The target was an NADH dehydrogenase from Euzebya, possibly a single domain of it. Its binding site combined a helical surface with neighboring loops.

Target sequence: MFRRRDPKTDVIRRLPAFADQSTRRVADASKVLDLVTVEAGHTLLTQGDLGHEFYLVVEGRARVERDGQVIAHISDGAVIGEMALVGAGRRNATVVAETEMVLATSTRPYFAGLVAEFPGFGRQVRQASEARTAVPA

Starting minibinder, 93 residues: REEFYKKQNKKYLKLLKKNPKFKKAYKLYKKLLKELEKKVEKAGNAELEVDQVVLGGTLYITFYYFDFDSEDDDDGSIIYLIAVPVTEEELEQ

Predicted complex (target, then binder):
């Protein structure tokens, strides 16, 4: 009997959040992450909305806008939408795809568990939060 | 949306409540829920979200408290996590 490869787990393994994890541990993370593709111009987050999702960028680029101004660009390996889940509850920026993007996504119910189970994900979330705080408007 | 979370939450809470192995975890869940519900009542504009999810052989009970009127994000949110090791057999009851 030939065992099929799980292409989702293979993709998730490449993310910095899970880079040092065994195949079994990456498969555990894959059960609560979904892969999605969005077109260029798609809005991932809207400033002011309540946050329920986060994303990990597998491939592609996006711009980050606040109060109508582009304040950052993000790409492969980045985390998107974590700030609403670690604190404020509402999105503090709009994020728009600049290219077609492949993303791994999950939601608030799984977020705290992923941080607790995967130290690499937890570090990335903290680093993204600190980098945002260190960049003045 | 809210009815879906209530149904899922009831499933895992029922398992914790009925199995003596999890009695301490269920007691802590009730204590934290009561404390945070009281905090919501005292705040003018706050929300509490409580979820139960299984990840990697562990049942997580997560509490997300947000005070939307706080200007200090560190003081305006509380996140609690209860981690309960579980087997597939226990979850399938």
């Amino acid at each position: 009997m030939f065992r099929r490869r799980d292409p989702k787990t293979d993709v998730i393994r490449r993310l910095p959040a899970f880079a040092d994890q065994s195949t079994r541990r990456v498969a555990d993370a894959s059960k609560v992450l979904d892969l999605v593709t969005v077109e260029a111009g798609h809005t991932l987050l809207t400033q002011g909305d309540l946050g329920h999702e986060f994303y990990l960028v597998v491939e592609g680029r996006a711009r980050v806008e606040r109060d109508g101004q582009v304040i950052a660009h993000i790409s492969d390996g980045a985390v998107i939408g974590e700030m609403a889940l670690v604190g404020a509850g509402r999105r503090n920026a709009t994020v728009v795809a600049e290219t077609e993007m492949v993303l791994a996504t999950s939601t608030r119910p799984y977020f705290a568990g992923l941080v607790a189970e995967f130290p690499g994900f937890g570090r990335q979330v903290r680093q993204a939060s600190e980098a945002r705080t260190a960049v003045p408007a | 949306r809210e009815e879906f979370y209530k149904k899922q939450n009831k499933k895992y809470l029922k398992l914790l409540k009925k199995n003596p192995k999890f009695k301490k975890a269920y007691k802590l869940y009730k204590k934290l829920l009561k404390e945070l519900e009281k905090k919501v009542e005292k705040a003018g504009n706050a929300e509490l979200e409580v979820d139960q999810v299984v990840l990697g052989g562990t049942l997580y009970i997560t509490f997300y408290y947000f005070d939307f009127d706080s200007e200090d994000d560190d003081d305006g949110s509380i996140i609690y996590l209860i981690a309960v090791p579980v087997t597939e057999e226990e979850l399938e009851q």

The site ran from R108 to F118 of the target and took in V32, L50 and the loop from V86 to G89. All structures and binding changes came from computational prediction, not laboratory measurement. Each design made replacements in the best binder so far, called the baseline, and was compared with it.

## Design 1: Y5A+E49Q+L81E

Binder Y5, in the first helix, rested on target P109. E49, in the first strand, formed a salt bridge with target R108, and L81, in the third, grazed target A112 and A116. Engineered into the baseline, these replacements were predicted to loosen binding. No reliable pose emerged, and the loss could not be assigned to any one of them.

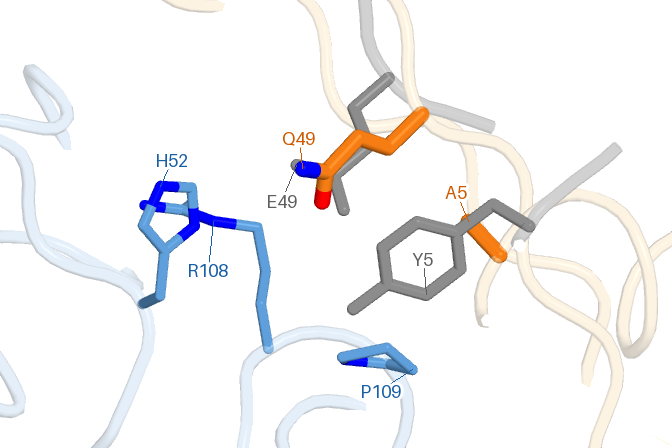
E49Q and Y5A with target H52, R108 and P109, showing old side chains in gray, new ones in orange and target residues in blue. Each close-up shows one of several predicted models, with close polar atoms joined by dashes; some don't hold up in repeat predictions, and the text doesn't count them.

## Design 2: Y64H

Y64, in the binder's second strand, lay against target R108 and hydrogen-bonded to the backbone of R108 and A112. The variant's predicted affinity sank below the baseline. Its placement was uncertain; the smaller, more polar histidine may have covered this surface less well.

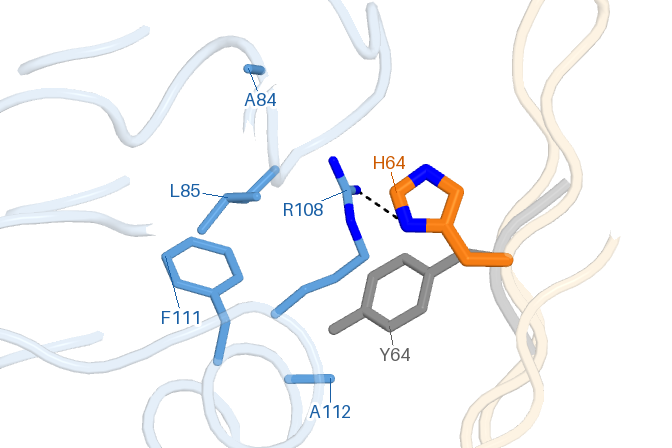
Y64H with target L85, R108, F111 and A112.

## Design 3: Q52F

Q52, in the binder's first strand, had no lasting target contact. In the Q52F variant, predicted recognition of the target improved, making it the baseline. F52 also stayed clear of the target, but binder Y5 gained a hydrogen bond to target T107 and packing against Y110, suggesting an indirect benefit.

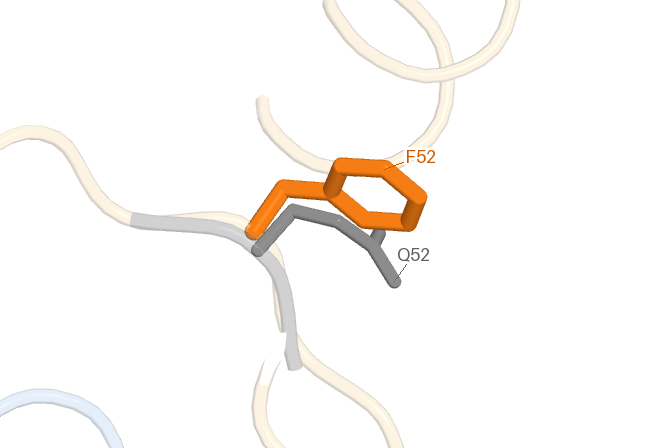
Q52F, with no target residue near enough to draw.

## Design 4: E49S

Binder E49 leaned on target R108 and paired with its charge. The predicted effect of E49S was unfavorable for binding. Serine only brushed R108, and binder F66 traded its contact with R108 for target A88. A short, neutral side chain presumably could not substitute for the salt bridge.

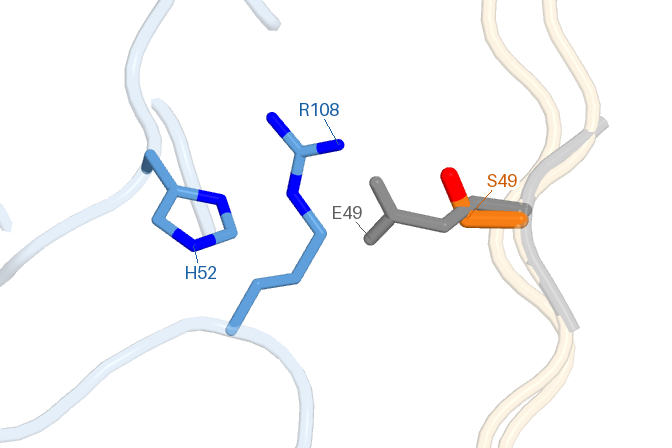
E49S with target H52 and R108.

## Design 5: L55H

L55, in the binder's first strand, nestled among target V32, G113, L114, E117 and F118. The L55H variant was predicted to bind far less strongly. No dependable pose was found, and a polar ring probably fitted this largely nonpolar patch poorly.

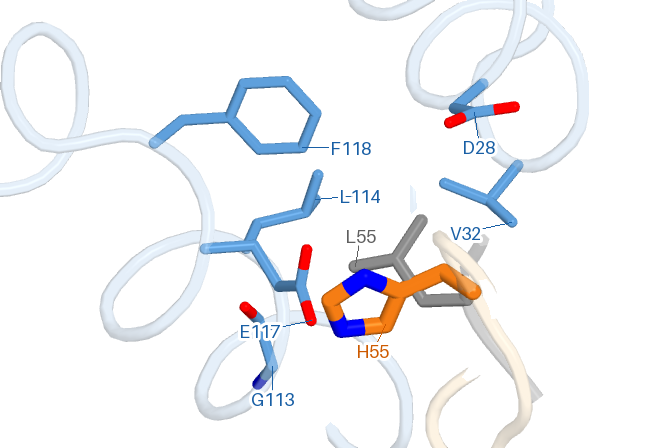
L55H, overlaid on the baseline pose, with target V32, G113, L114, E117 and F118.

## Design 6: Y5L+L55K+T62V

Binder Y5 hydrogen-bonded to target T107 and lay on P109 and Y110. L55 filled the patch around target L114, while T62, in the second strand, skimmed target P109 and A112. According to the prediction, this variant bound far worse than the baseline. The complex could not be placed with confidence. Burying lysine's charge was a plausible cause, though its effect was not isolated.

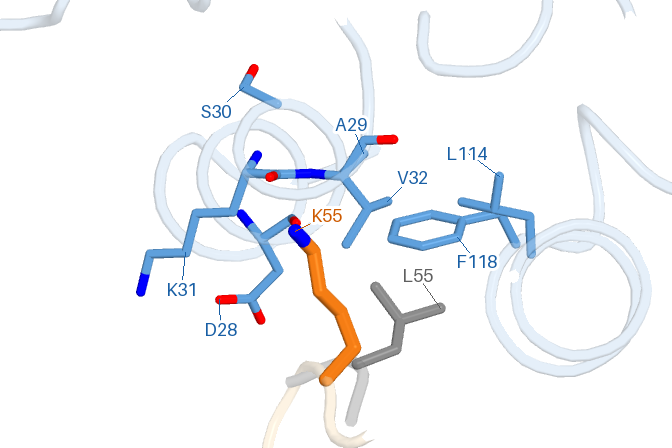
L55K, overlaid on the baseline pose, with target D28, V32, L114 and F118.

## Design 7: E49N

Binder E49 held target R108 through packing and a salt bridge. Introduced into the baseline, E49N loosened predicted binding. Asparagine kept no stable target contact, and binder L81 came off target A112. As with serine, polarity seemed insufficient without glutamate's reach and charge.

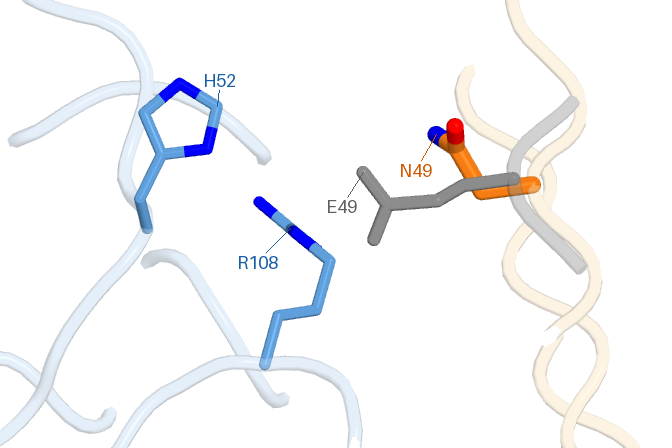
E49N with target H52 and R108.

## Design 8: E71D

E71 sat in a binder loop without a persistent target partner. The variant's predicted affinity stayed about level with the baseline, which was retained. D71 likewise had no partner, although binder F68 picked up target R90. Shortening an acid outside the interface apparently mattered little.

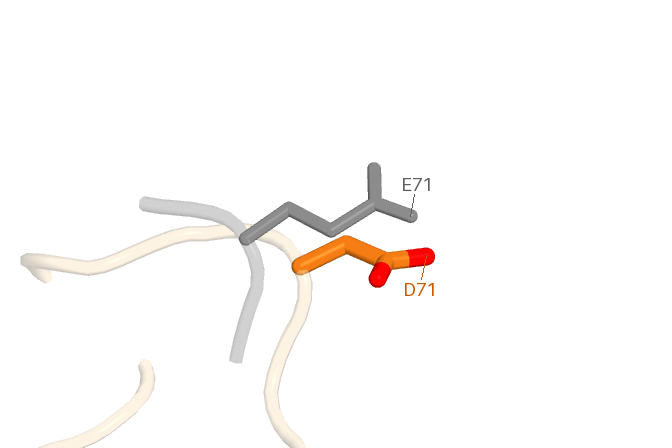
E71D, with no target residue within drawing range.

## Design 9: L55E

Binder L55 covered the target patch formed by V32, L114 and their neighbors. In the L55E variant, predicted recognition was far poorer than in the baseline. No trustworthy pose resulted. Glutamate would have put a charge against nonpolar side chains and close to the like charge of target E117.

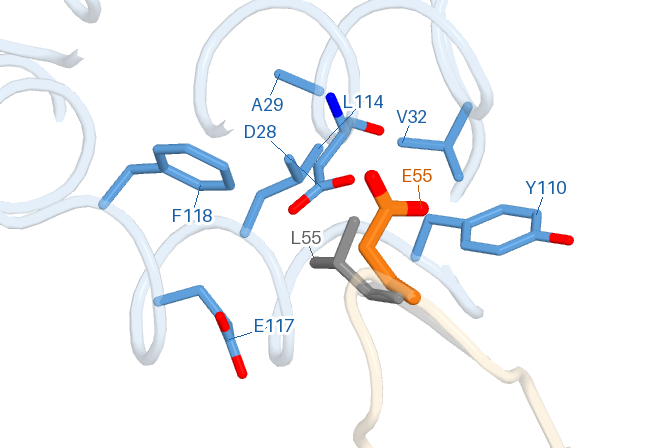
L55E, overlaid on the baseline pose, with target D28, V32, L114, E117 and F118.

## Design 10: G56A+D75K

Both positions lay in binder loops: G56 just reached target D28, and D75 had no regular contact. The predicted effect of the pair was favorable for binding, and it entered the baseline. A56 settled against target D28 and E117, while K75 found no partner. The added methyl group may have filled a small gap, but the replacements were not tested separately.

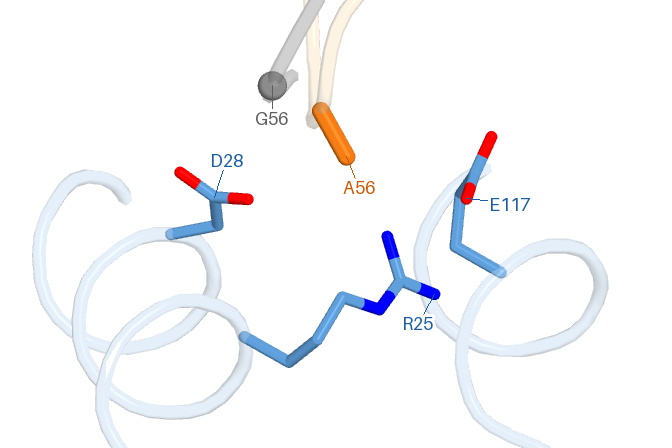
G56A with target R25, D28 and E117.

## Design 11: R1I+E49P+L81V

R1, at the binder's N-terminus, formed a salt bridge with target D34, as E49 did with target R108. L81 rested on target A112. The variant was predicted to bind far less strongly. I1 lost its contact, P49 touched R108 without charge pairing, and V81 scarcely reached A112. Any of these could have contributed, as could proline's tendency to disrupt strands.

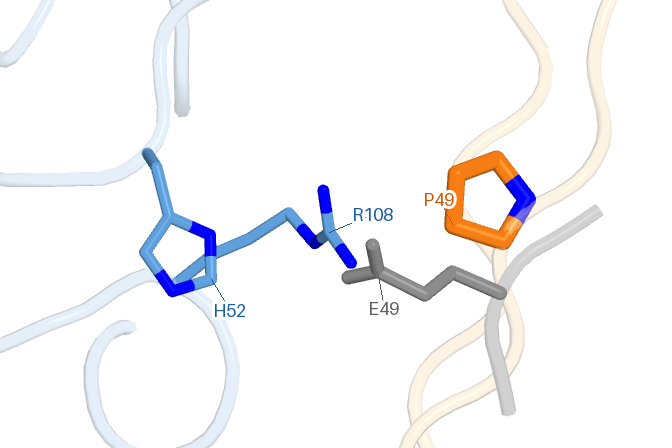
E49P with target H52 and R108.

## Design 12: Q8N+L81Q

Q8, in the binder's first helix, lightly touched target Y110, and L81 lay against target A112. According to the prediction, this variant bound much worse than the baseline. Its pose was unresolved. A polar amide may have suited the alanine surface poorly, but L81 was never replaced alone.

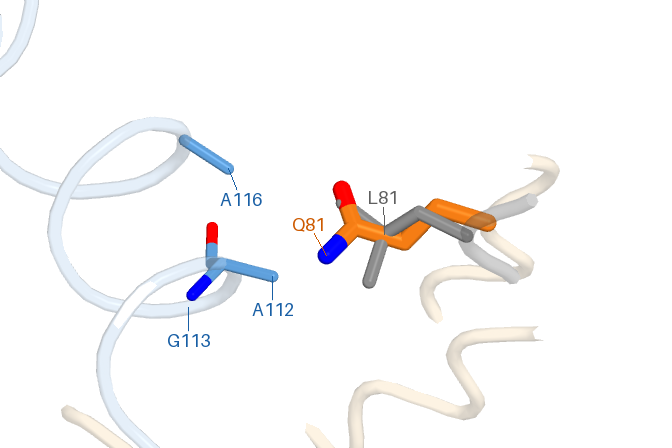
L81Q with target A112, G113 and A116.

## Design 13: Y60R

Y60, in the binder's second strand, lay across target G113, A116 and E117 and hydrogen-bonded to E117. Engineered into the baseline, Y60R sharply loosened predicted binding. No convincing pose remained. Although arginine could in principle pair with E117, the flat ring over small helix residues probably mattered more.

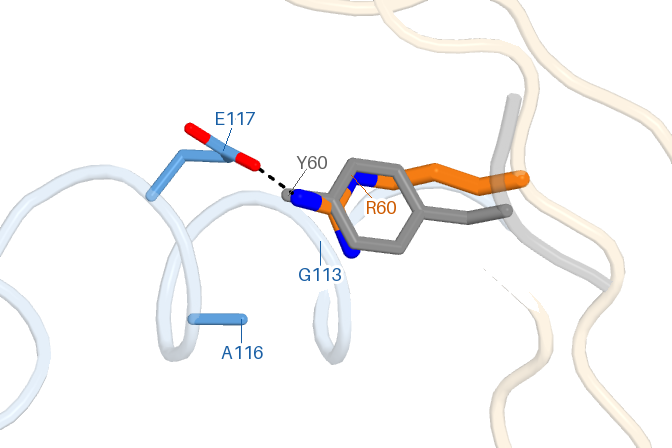
Y60R with target G113, A116 and E117.

## Design 14: L55M

Binder L55 contacted target V32, G113, L114, E117 and F118. The variant's predicted affinity fell below the baseline. Methionine stayed on the patch and reached target Y110, but gave up V32 and F118. Its nonpolar character likely explained the milder loss than with histidine or glutamate, while its flexible, unbranched shape seemed a poorer fit than leucine.

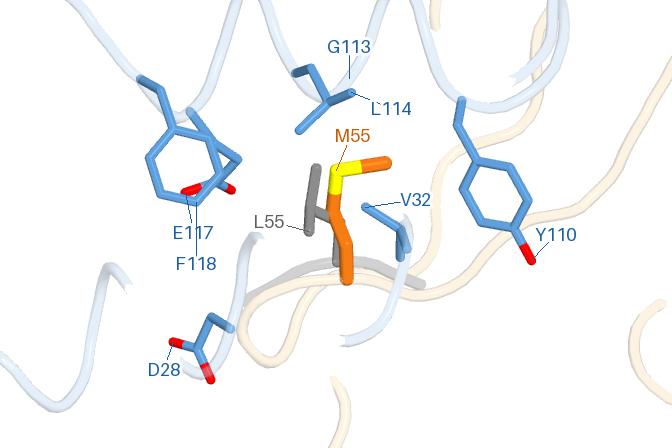
L55M with target V32, Y110, L114, E117 and F118.

## Design 15: Y64W+D73E+S77A

Binder Y64 lay on target R108 and hydrogen-bonded to its backbone. Loop residue D73 touched target A88, and S77, in the third strand, met target G87 with packing and a hydrogen bond. In this variant, predicted recognition improved, and all three replacements joined the baseline.

W64 kept the R108 packing without the hydrogen bond, and E73 only skimmed target A88 and N92. A77 stayed against G87, and both it and binder G76 made backbone-to-backbone hydrogen bonds there. Binder F66 moved from R108 to target L50 and R90. A closer fit along the target loop may have helped, though no single replacement could be credited.

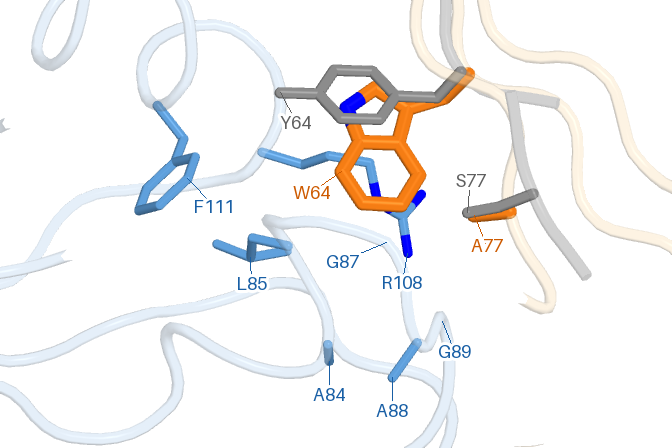
Y64W and S77A with target L85, G87, A88, G89 and R108.

## Design 16: L55I

Binder L55 still occupied the patch between target V32 and F118. The predicted effect of L55I was favorable for binding, so it became the baseline. Isoleucine exchanged F118 for target Y110 while keeping V32, unlike methionine, and binder L81 gained target G113. Branching near the backbone, which suits strands, may have held this nonpolar group in a better position.

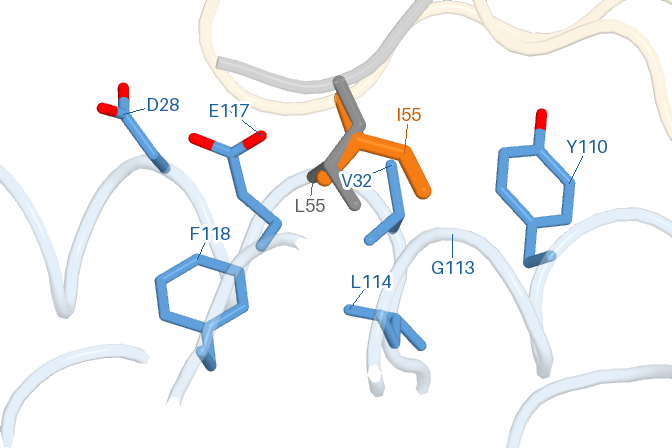
L55I with target V32, Y110, G113, L114, E117 and F118.

## Design 17: W64L

Binder W64 now spanned target L50 and R108. The W64L variant was predicted to bind less strongly. Leucine reached only R108, binder F66 slipped from target R90 back to R108, and binder D74 and G76 lost their backbone hydrogen bonds to target A88 and G87. Together with Y64H, this suggested that a large aromatic side chain fitted best.

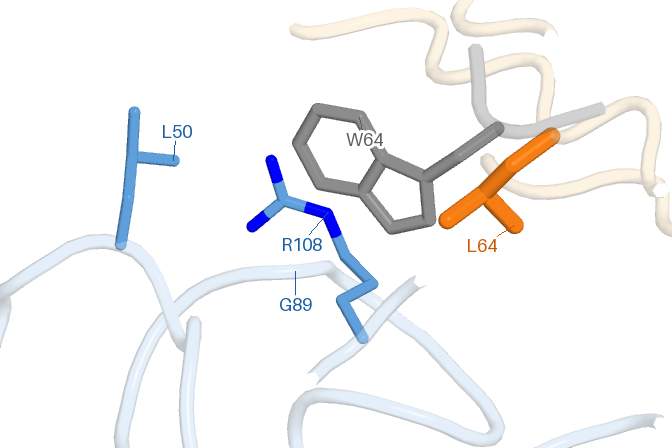
W64L with target L50, G89 and R108.

## Design 18: D51L

D51, in the binder's first strand, rested against target P109. According to the prediction, D51L bound far worse than the baseline. Leucine still touched P109, so the local contact did not explain the loss. Farther away, binder W64 shifted from target L50 to L85, F66 left target R90, and E73 lost a salt bridge with target R66, hinting at a wider rearrangement.

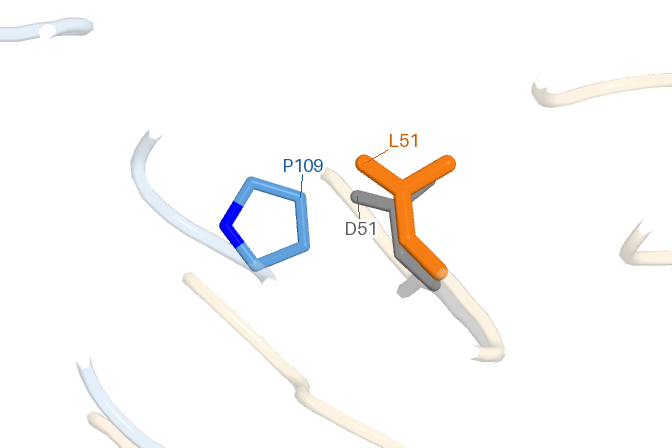
D51L with target P109.

## Design 19: F4L

F4, in the binder's first helix, made glancing contact with target Y110. Introduced into the baseline, F4L roughly preserved predicted binding and was not carried forward. Leucine had no consistent target contact, suggesting that the ring had contributed little.

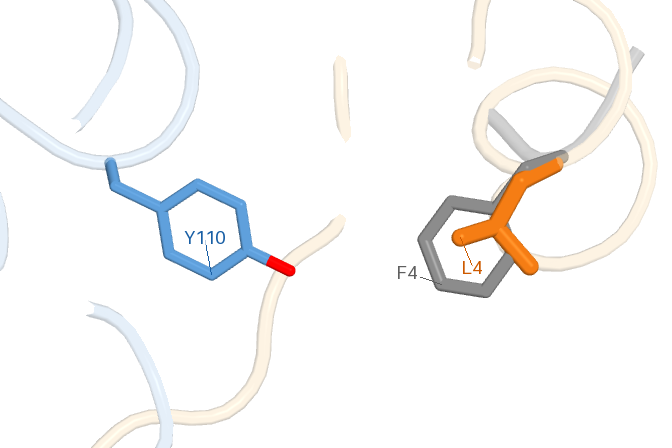
F4L with target Y110.

## What the predictions favored

The best binder was design 16, carrying Q52F+L55I+G56A+Y64W+D73E+D75K+S77A. Its interface was confidently modelled, and its predicted binding was far better than at the start.

Final sequence: REEFYKKQNKKYLKLLKKNPKFKKAYKLYKKLLKELEKKVEKAGNAELEVDFVVIAGTLYITFWYFDFDSEDEDKGAIIYLIAVPVTEEELEQ

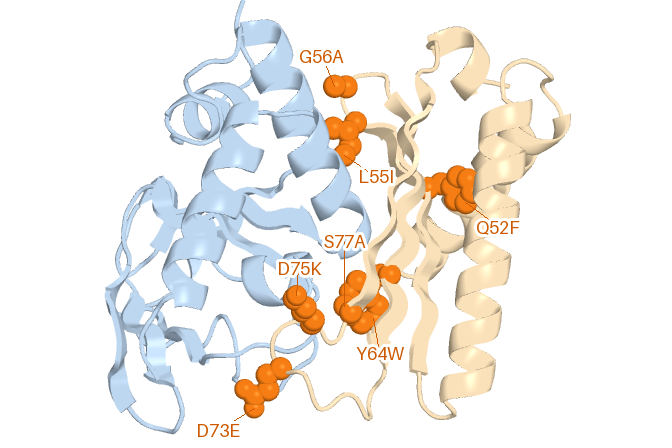
The final complex, with the target in pale blue, the binder in pale orange and side chains differing from the start as orange spheres.

The predictions favored a binder whose strands covered the target helix from R108 to E117. Binder position 55 needed a branched, nonpolar side chain against target V32 and L114, preferably isoleucine. Tyrosine suited position 60, over target G113, A116 and E117, and a large aromatic suited position 64, beside target R108. Glutamate at 49 paired with that arginine, and aspartate at 51 was strongly preferred to leucine. Phenylalanine at 52 appeared to help indirectly.

Evidence was less direct for binder Y5 near target T107, L81 on target A112, alanines at 56 and 77, and backbone pairing with target G87 and A88, since these changed only in combination or in response to other replacements. The predictions argued against polar or charged groups at binder position 55, arginine at 60, smaller side chains at 64 and neutralizing E49.